A phenylalanine at the very end of the chain marks the binding site on this target, a DUF3992 domain-containing protein from Bacillaceae. The site also includes an open strand edge and several loops.

Target sequence: MTCCIIEKLKRIQSEKQIKVDECFAVTPVFLINQEGEHFIASGISNGELFQTCYFKVISVNELRKCVVLELLVPCCMKTLCANKVLYRSDSRILIDISFFCGIGEVKIPVYDYLILKPSIKDKFEICFLTNENKTGVLWNNESNFANTATVTLHHKDTKNSSIKIILQTKENIYSLGVNKGESCSITVKDLECLKIESSKRKSKGQIDVQLNHIIKSIKYF

The binder is a 90-residue minibinder. Its first strand pairs with the target's strand edge through backbone hydrogen bonds, while three helices meet the surrounding surface.

Starting binder sequence: MKFDYEIEFDAESFQAVFGFLAKLVKTEEQADALAEEISEELDEETEEFVKGFTSDPERRQRLRELFEETKQENLERLREIMDESIEANQ

Folding the sequences together gives this model.
Amino acid sequence: MTCCIIEKLKRIQSEKQIKVDECFAVTPVFLINQEGEHFIASGISNGELFQTCYFKVISVNELRKCVVLELLVPCCMKTLCANKVLYRSDSRILIDISFFCGIGEVKIPVYDYLILKPSIKDKFEICFLTNENKTGVLWNNESNFANTATVTLHHKDTKNSSIKIILQTKENIYSLGVNKGESCSITVKDLECLKIESSKRKSKGQIDVQLNHIIKSIKYF
Amino acid sequence: MKFDYEIEFDAESFQAVFGFLAKLVKTEEQADALAEEISEELDEETEEFVKGFTSDPERRQRLRELFEETKQENLERLREIMDESIEANQ
């Protein structure tokens, strides 16, 4: 029984891995354990736990009687009751072939998993008045996503004064300063906080911010 | 504080995720049911994302509106694929 399973696994491993029309030429398998049940493995895809009984054969070690399997993620749309697609994942397991007494092949298409990665631009302005006695927080980033930020500081007062802001990022602290009638800009990565420095004279200013948020994973967007 | 959001999705990426399922549709009833199921899945993902992205109710509402507009545009494109599949199976 184990020899027959090893022979089938090796044949499947040797099949060409050609991608045609976004679909891989892959023969998914399922395995039957010694109790006669489908082997089910758990994995993580995009930070979410999933279970599957369908696998891609990655490698077979006949001498050590073990196999490396890639867990294939089922796409379970209720409308298409038989679940007609599988997606690849980064989850793999090494398992002893002697745990199984059966193997089956299925004709279910296998695709690369795809993560929809939206681009979100957040544009806003902050009008403020400098405070004589304290450095003040103007804005804190609420999101944990990576960003790039372009910050423009405008002096909006008629007074002959200076305005200075502090940009706190993940790795560095920057500052911008302007005198009457001036504007200046900086582009930084991973902006976390904007602060205004204290000033001896109250002065009007405006900050224009454009954040470009980098979204690493929305599973279906 | 005044703000404005812009959201961009690659239409090819949406079709890559759901387009293969759309090609399995053989009847109008299946097309309607699949579109509804995809819409419900996207609504759940949108709400989860929006809650994690910002705590400001006004910003959340604006994001929900933009995601809804994008969703409807993408579902319309998906419907074209489903209609072609239905026609091919008659």

All structures and changes in binding described here come from a computer model that evaluates predicted interfaces; none is measured. Each variant is made from the best design so far and compared with it.

What happens when the binder takes Phe20→Tyr and Glu45→Asp together? Phe20, in the first helix, lies against target Glu22 and Tyr111, and Glu45, in the second, rests on target Tyr220.

Result: Predicted binding is about the same, so the starting design stays. Tyr20 keeps the contact with target Tyr111 but not Glu22, and the shorter Asp45 only grazes target Ile218, Lys219 and Tyr220. Both substitutions preserve much of the original chemistry, which may be why they are tolerated.

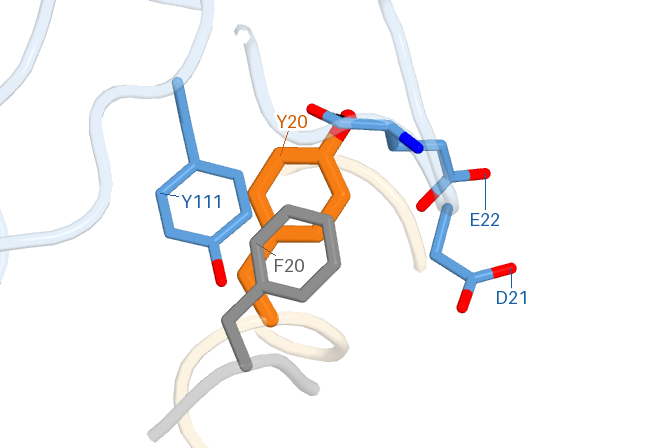
Binder Phe20→Tyr, with the old side chain in gray, the new one in orange, and target Asp21, Glu22 and Tyr111 in blue. Each close-up shows one of several predicted models, with close polar atoms joined by dashes; only those that persist from model to model count as bonds in the text.

How does the charge reversal Glu6→Arg fare? In the binder's strand, Glu6 pairs its backbone with target Lys121 and forms a salt bridge with target Lys123.

Result: The variant is a poorer predicted binder and is dropped. The model cannot place it reliably, so there are no new contacts to read. A likely cause is repulsion between arginine and the two target lysines.

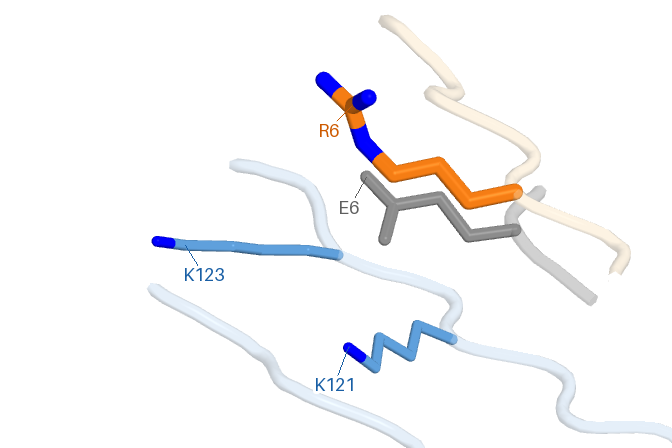
Binder Glu6→Arg, with target Lys121 and Lys123.

What does Glu6→Tyr do at the same position? Here an uncharged aromatic ring replaces the acid beside target Lys121 and Lys123.

Result: The calculation disfavors it, again without a dependable structure, and Glu6 stays. Since tyrosine carries no positive charge, repulsion cannot explain both losses. This lysine-rich stretch seems to prefer an acidic partner of modest size.

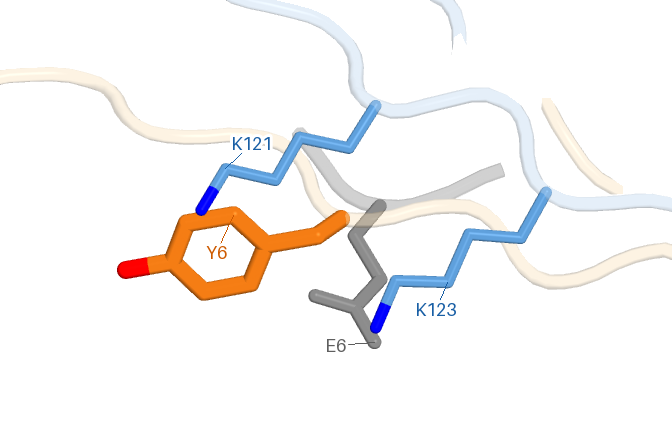
Binder Glu6→Tyr beside target Lys121 and Lys123.

What follows from adding a hydroxyl through Phe49→Tyr? Phe49, in the binder's second helix, sits against target Ile120, Phe145 and Ile215.

Result: This is a predicted loss, and the substitution is discarded. The bound arrangement is uncertain, but the original neighbors are all nonpolar. They probably offer the hydroxyl neither room nor a hydrogen bond to replace those it makes with water.

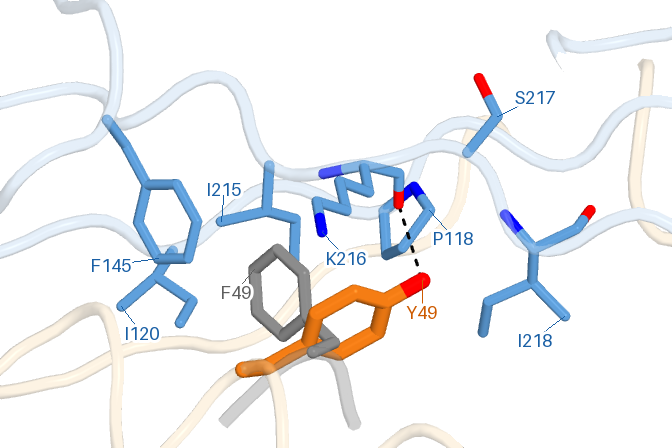
Binder Phe49→Tyr among target residues including Pro118, Ile120, Phe145 and Ile215.

How does the design respond to Leu42→Ala? Leu42, also in the second helix, touches the target's last two residues, Tyr220 and Phe221.

Result: The variant is a better predicted binder and becomes the best design so far. Ala42 still touches target Phe221, which binder Phe14 now reaches too. Binder Glu41 meets target Tyr220, and binder Glu45 hydrogen-bonds to the backbone of target Lys219, although binder Val17 loses target Leu116. The smaller side chain may let the target's aromatic tail settle more comfortably against the helices.

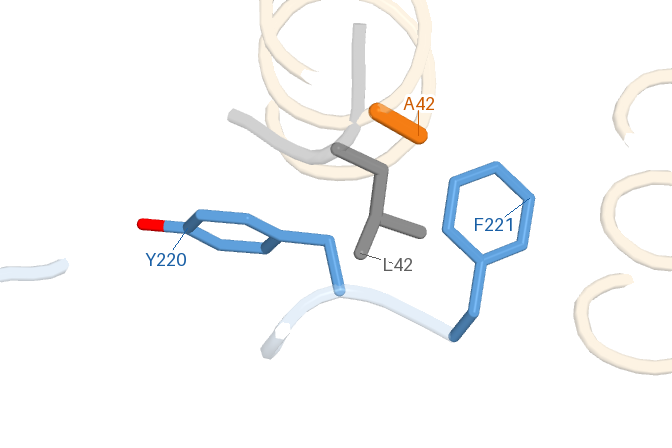
Binder Leu42→Ala, with target Tyr220 and Phe221.

What comes of combining Phe49→Ile and Phe53→Ile in the second helix? At this stage Phe49 contacts target Ile120, Phe145, Ile215 and Ile218, while Phe53 contacts target Ser143, Phe145 and His213.

Result: The pair brings a predicted gain, and both are carried forward. Ile49 retains target Phe145 and Ile215. Ile53 touches target Ile120, Phe145 and His213 and pairs its backbone with target Ser143, while the backbone of binder Gly52 gains hydrogen bonds to target Ser143 and Asn144. Binder Tyr5 loses target Ile120. Smaller nonpolar side chains may let the helix approach the target loop, though neither substitution can be credited alone.

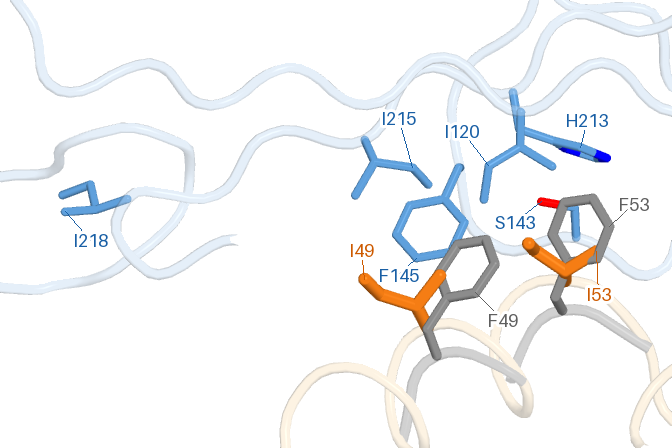
Binder Phe49→Ile and Phe53→Ile, with target Ile120, Ser143, Phe145, His213, Ile215 and Ile218.

What is the effect of shortening an acid with Glu8→Asp? Glu8, in the binder's strand, pairs its backbone with target Ser119 and lies along target Lys121, forming a salt bridge.

Result: The calculation shows no clear preference, and Glu8 stays. Asp8 keeps the backbone pairing but loses target Lys121, while binder Lys2 gains contact with target Glu125. This particular salt bridge appears dispensable.

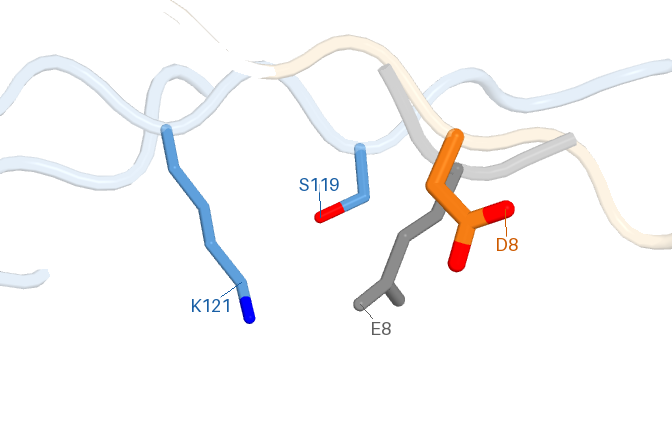
Binder Glu8→Asp near target Ser119 and Lys121.

How does Leu34→Val compare? Leu34, in the second helix, leans on Thr79 and Leu80 in a target loop.

Result: Predicted binding hardly moves, so Leu34 is retained. Val34 touches target Met77 and Leu80, and binder Ile38 also reaches that methionine. One set of packing contacts seems to stand in for another.

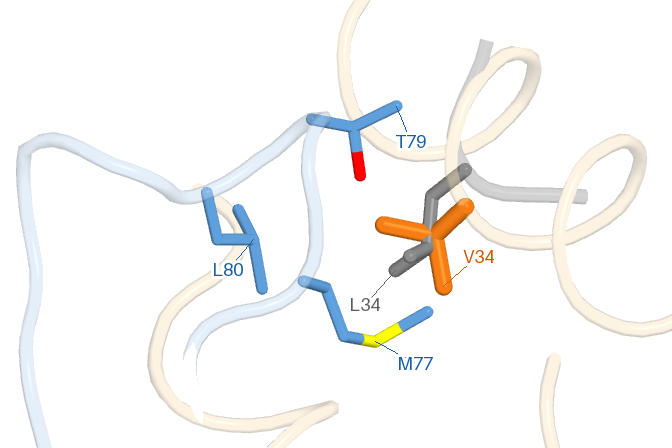
Binder Leu34→Val, with target Met77, Thr79 and Leu80.

What happens with Tyr5→Gln, which exchanges a ring for a flexible amide? Tyr5, in the binder's strand, rests against target Asp122.

Result: The variant is disfavored by the calculation and set aside. Gln5 hydrogen-bonds to target Asp122, binder Met1 gains target Ile126 and Trp139, and binder Phe3 gains target Phe124. Meanwhile, binder Glu6 loses its salt bridge to target Lys123. The contacts give no clear explanation, though the ring may supply packing that a hydrogen bond cannot replace.

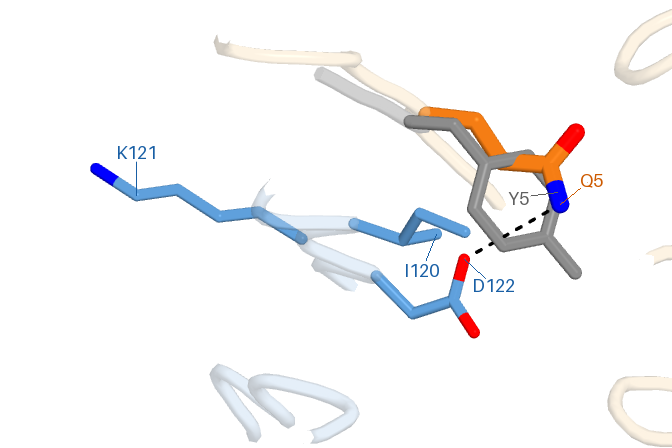
Binder Tyr5→Gln beside target Ile120, Lys121 and Asp122.

What does Phe3→His change? Phe3, in the loop before the binder's strand, only brushes target Lys123 and Phe124.

Result: The calculation favors it, and His3 joins the best design so far. The histidine lies against target Asp122 and Phe124 and hydrogen-bonds to the aspartate, while binder Met1 reaches target Ile126 and Trp139. Binder Arg59 switches its salt bridge from target Asp122 to Glu142. Binder Glu6 loses its bridge to target Lys123, and binder Glu45 its hydrogen bond to the backbone of target Tyr220. A ring that can both pack and hydrogen-bond plausibly suits this partly acidic, partly aromatic spot.

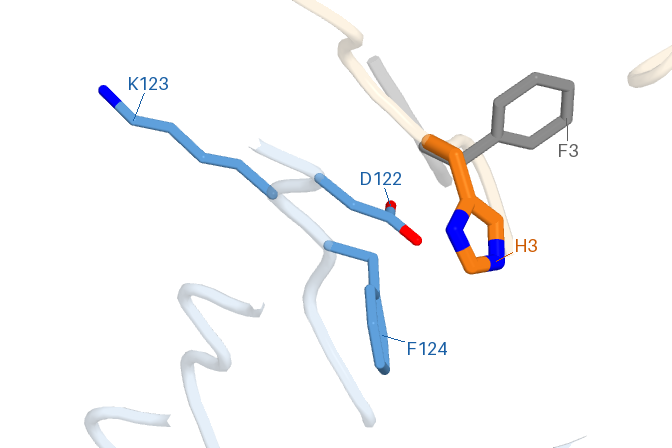
Binder Phe3→His, with target Asp122, Lys123 and Phe124.

How do Phe14→Tyr and Glu45→His fare together? Phe14, in the first helix, contacts target Leu116, and Glu45 now only skims target Ile218, Lys219 and Tyr220.

Result: There is no clear predicted gain or loss, and neither is kept. Tyr14 makes little contact with target Leu116, whereas His45 settles on target Ile218. Binder Gln30 replaces binder Leu21 against target Leu80. These small shifts may offset one another.

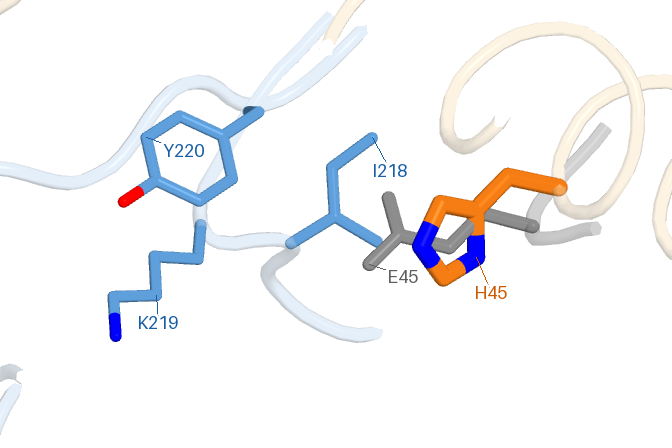
Binder Glu45→His near target Ile218, Lys219 and Tyr220.

What does the calculation make of Leu63→Arg? Leu63, in the binder's third helix, has only glancing contact with target Ile120.

Result: The predicted loss is large, and Leu63 stays. No trustworthy bound structure emerges, and so light a contact hardly explains the size of the effect. Arginine may push a long, charged group into nonpolar surroundings, disturbing the interface or the binder's own core.

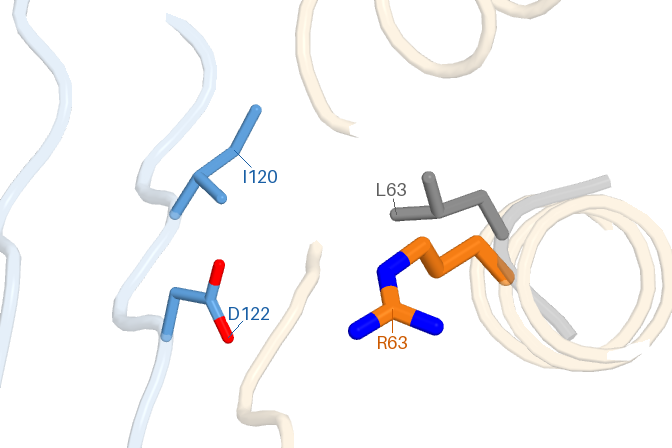
Binder Leu63→Arg, with target Ile120 and Asp122.

What follows from removing one carbon with Ile7→Val? Ile7, in the binder's strand, scarcely reaches target Ser119.

Result: The variant is an equally good predicted binder, or nearly so, and is not adopted. Val7 touches target Ser119 just as lightly, and binder Ile49 gains target Ile218. Both side chains are branched and suit a strand, which probably makes the exchange easy.

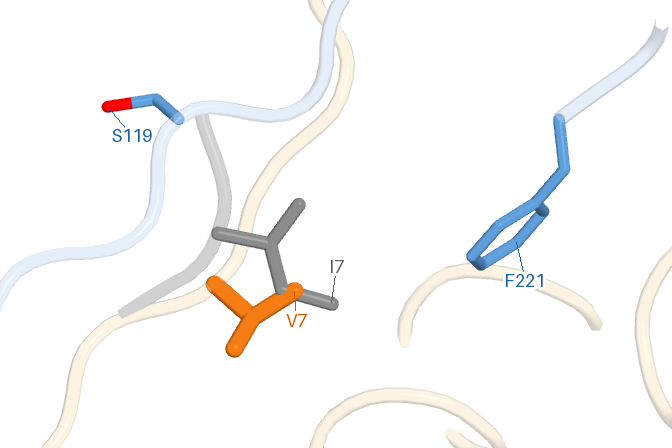
Binder Ile7→Val, with target Ser119 and Phe221.

What happens when Ile7→Val is paired with Ile53→Glu? Ile7 grazes target Ser119, while Ile53 lies against target Ile120, Phe145 and His213.

Result: This is a better predicted binder, and both substitutions are kept. Glu53 gives up target Phe145 but retains Ile120 and His213, and it hydrogen-bonds to target Ser143 and His213. Val7 now touches target Ile120. Binder Val17 and Phe18 gain target Phe221, and binder Phe20 gains target Leu114. In exchange, binder Phe18, Gly52 and Phe67 lose target Tyr220, Ser143 and Phe221, respectively.

Because Val7 alone changes little, Glu53 is the likely source of the predicted gain, possibly with the valine's help. Its hydrogen bonds seem to outweigh the nearby negative charge of target Asp122.

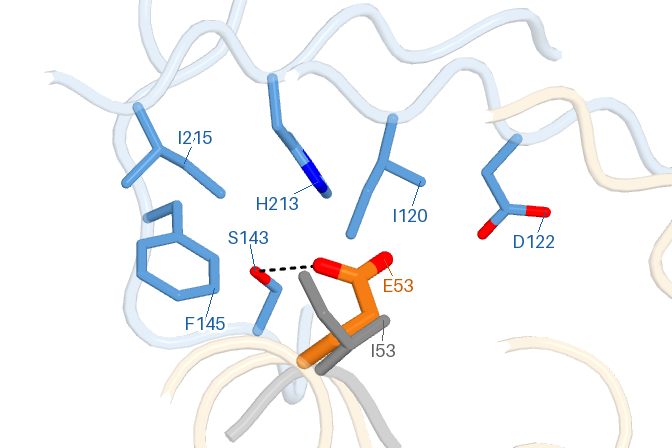
Binder Ile53→Glu among target Ile120, Asp122, Ser143, Phe145, His213 and Ile215.

How does the design respond to Asp4→Glu with Ala33→Glu? Asp4, in the strand, touches target Lys123, and Ala33, in the second helix, touches target Thr79. Each also hydrogen-bonds to its partner through its own backbone.

Result: Predicted binding is essentially level, so neither is carried forward. Glu4 keeps only the backbone pairing, and Glu33 keeps only the packing. Neither longer side chain appears to find a useful new partner.

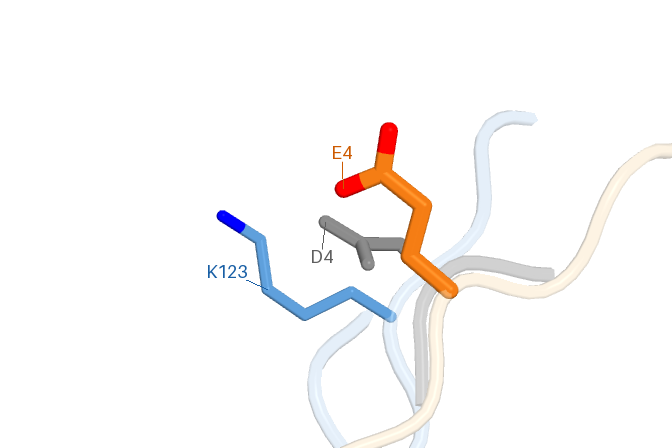
Binder Asp4→Glu beside target Lys123.

What comes of Glu6→Asp together with Glu45→Trp? Glu6 lies against target Lys121 and pairs with its backbone. Glu45 now hydrogen-bonds to target Ser217 and rests on target Lys219, forming a salt bridge.

Result: The calculation rates the two designs about equally, and both glutamates stay. Asp6 preserves the negative charge and backbone pairing, while Trp45 lies on target Leu116 and Ile218. Binder Leu21 gains target Cys75, and binder Val17 loses target Phe221. New nonpolar contacts may compensate for the lost polar ones.

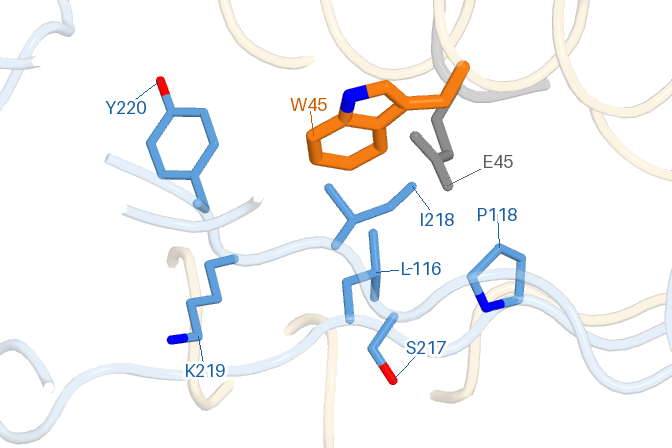
Binder Glu45→Trp, with target Leu116, Pro118, Ser217, Ile218, Lys219 and Tyr220.

The best design overall carries Phe3→His, Ile7→Val, Leu42→Ala, Phe49→Ile and Phe53→Glu. It is a far better predicted binder than the start, and its interface is modelled with confidence.

Final binder sequence: MKHDYEVEFDAESFQAVFGFLAKLVKTEEQADALAEEISEEADEETEEIVKGETSDPERRQRLRELFEETKQENLERLREIMDESIEANQ

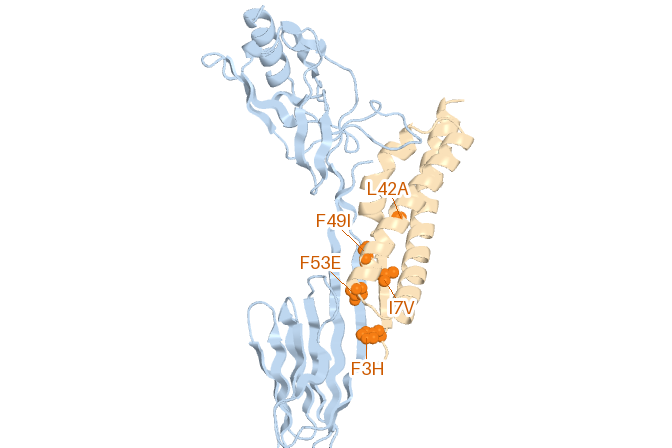
The whole final complex, with the target in pale blue, the binder in pale orange, and side chains that differ from the start as orange spheres.

Against this target, the predictions favor a binder strand whose positions 4, 6 and 8 pair with the backbone of target Lys123, Lys121 and Ser119. They prefer an acid at binder position 6, although its salt bridge need not persist, along with tyrosine at 5 and histidine at 3 beside target Asp122.

In the binder's helices, they favor a small residue at 42 near the target's aromatic tail, a nonpolar one such as isoleucine at 49 against target Ile120, Phe145 and Ile215, and glutamate at 53 to hydrogen-bond with target Ser143 and His213. Binder Val17 and Phe18 cover target Phe221, and binder Glu37 hydrogen-bonds to target Lys78 and Thr79, though no variant tests these directly. Binder position 45 seems permissive, judging only from paired substitutions. The choices the predictions advise against in the binder are arginine or tyrosine at 6, glutamine at 5, tyrosine at 49 and, most strongly, arginine at 63.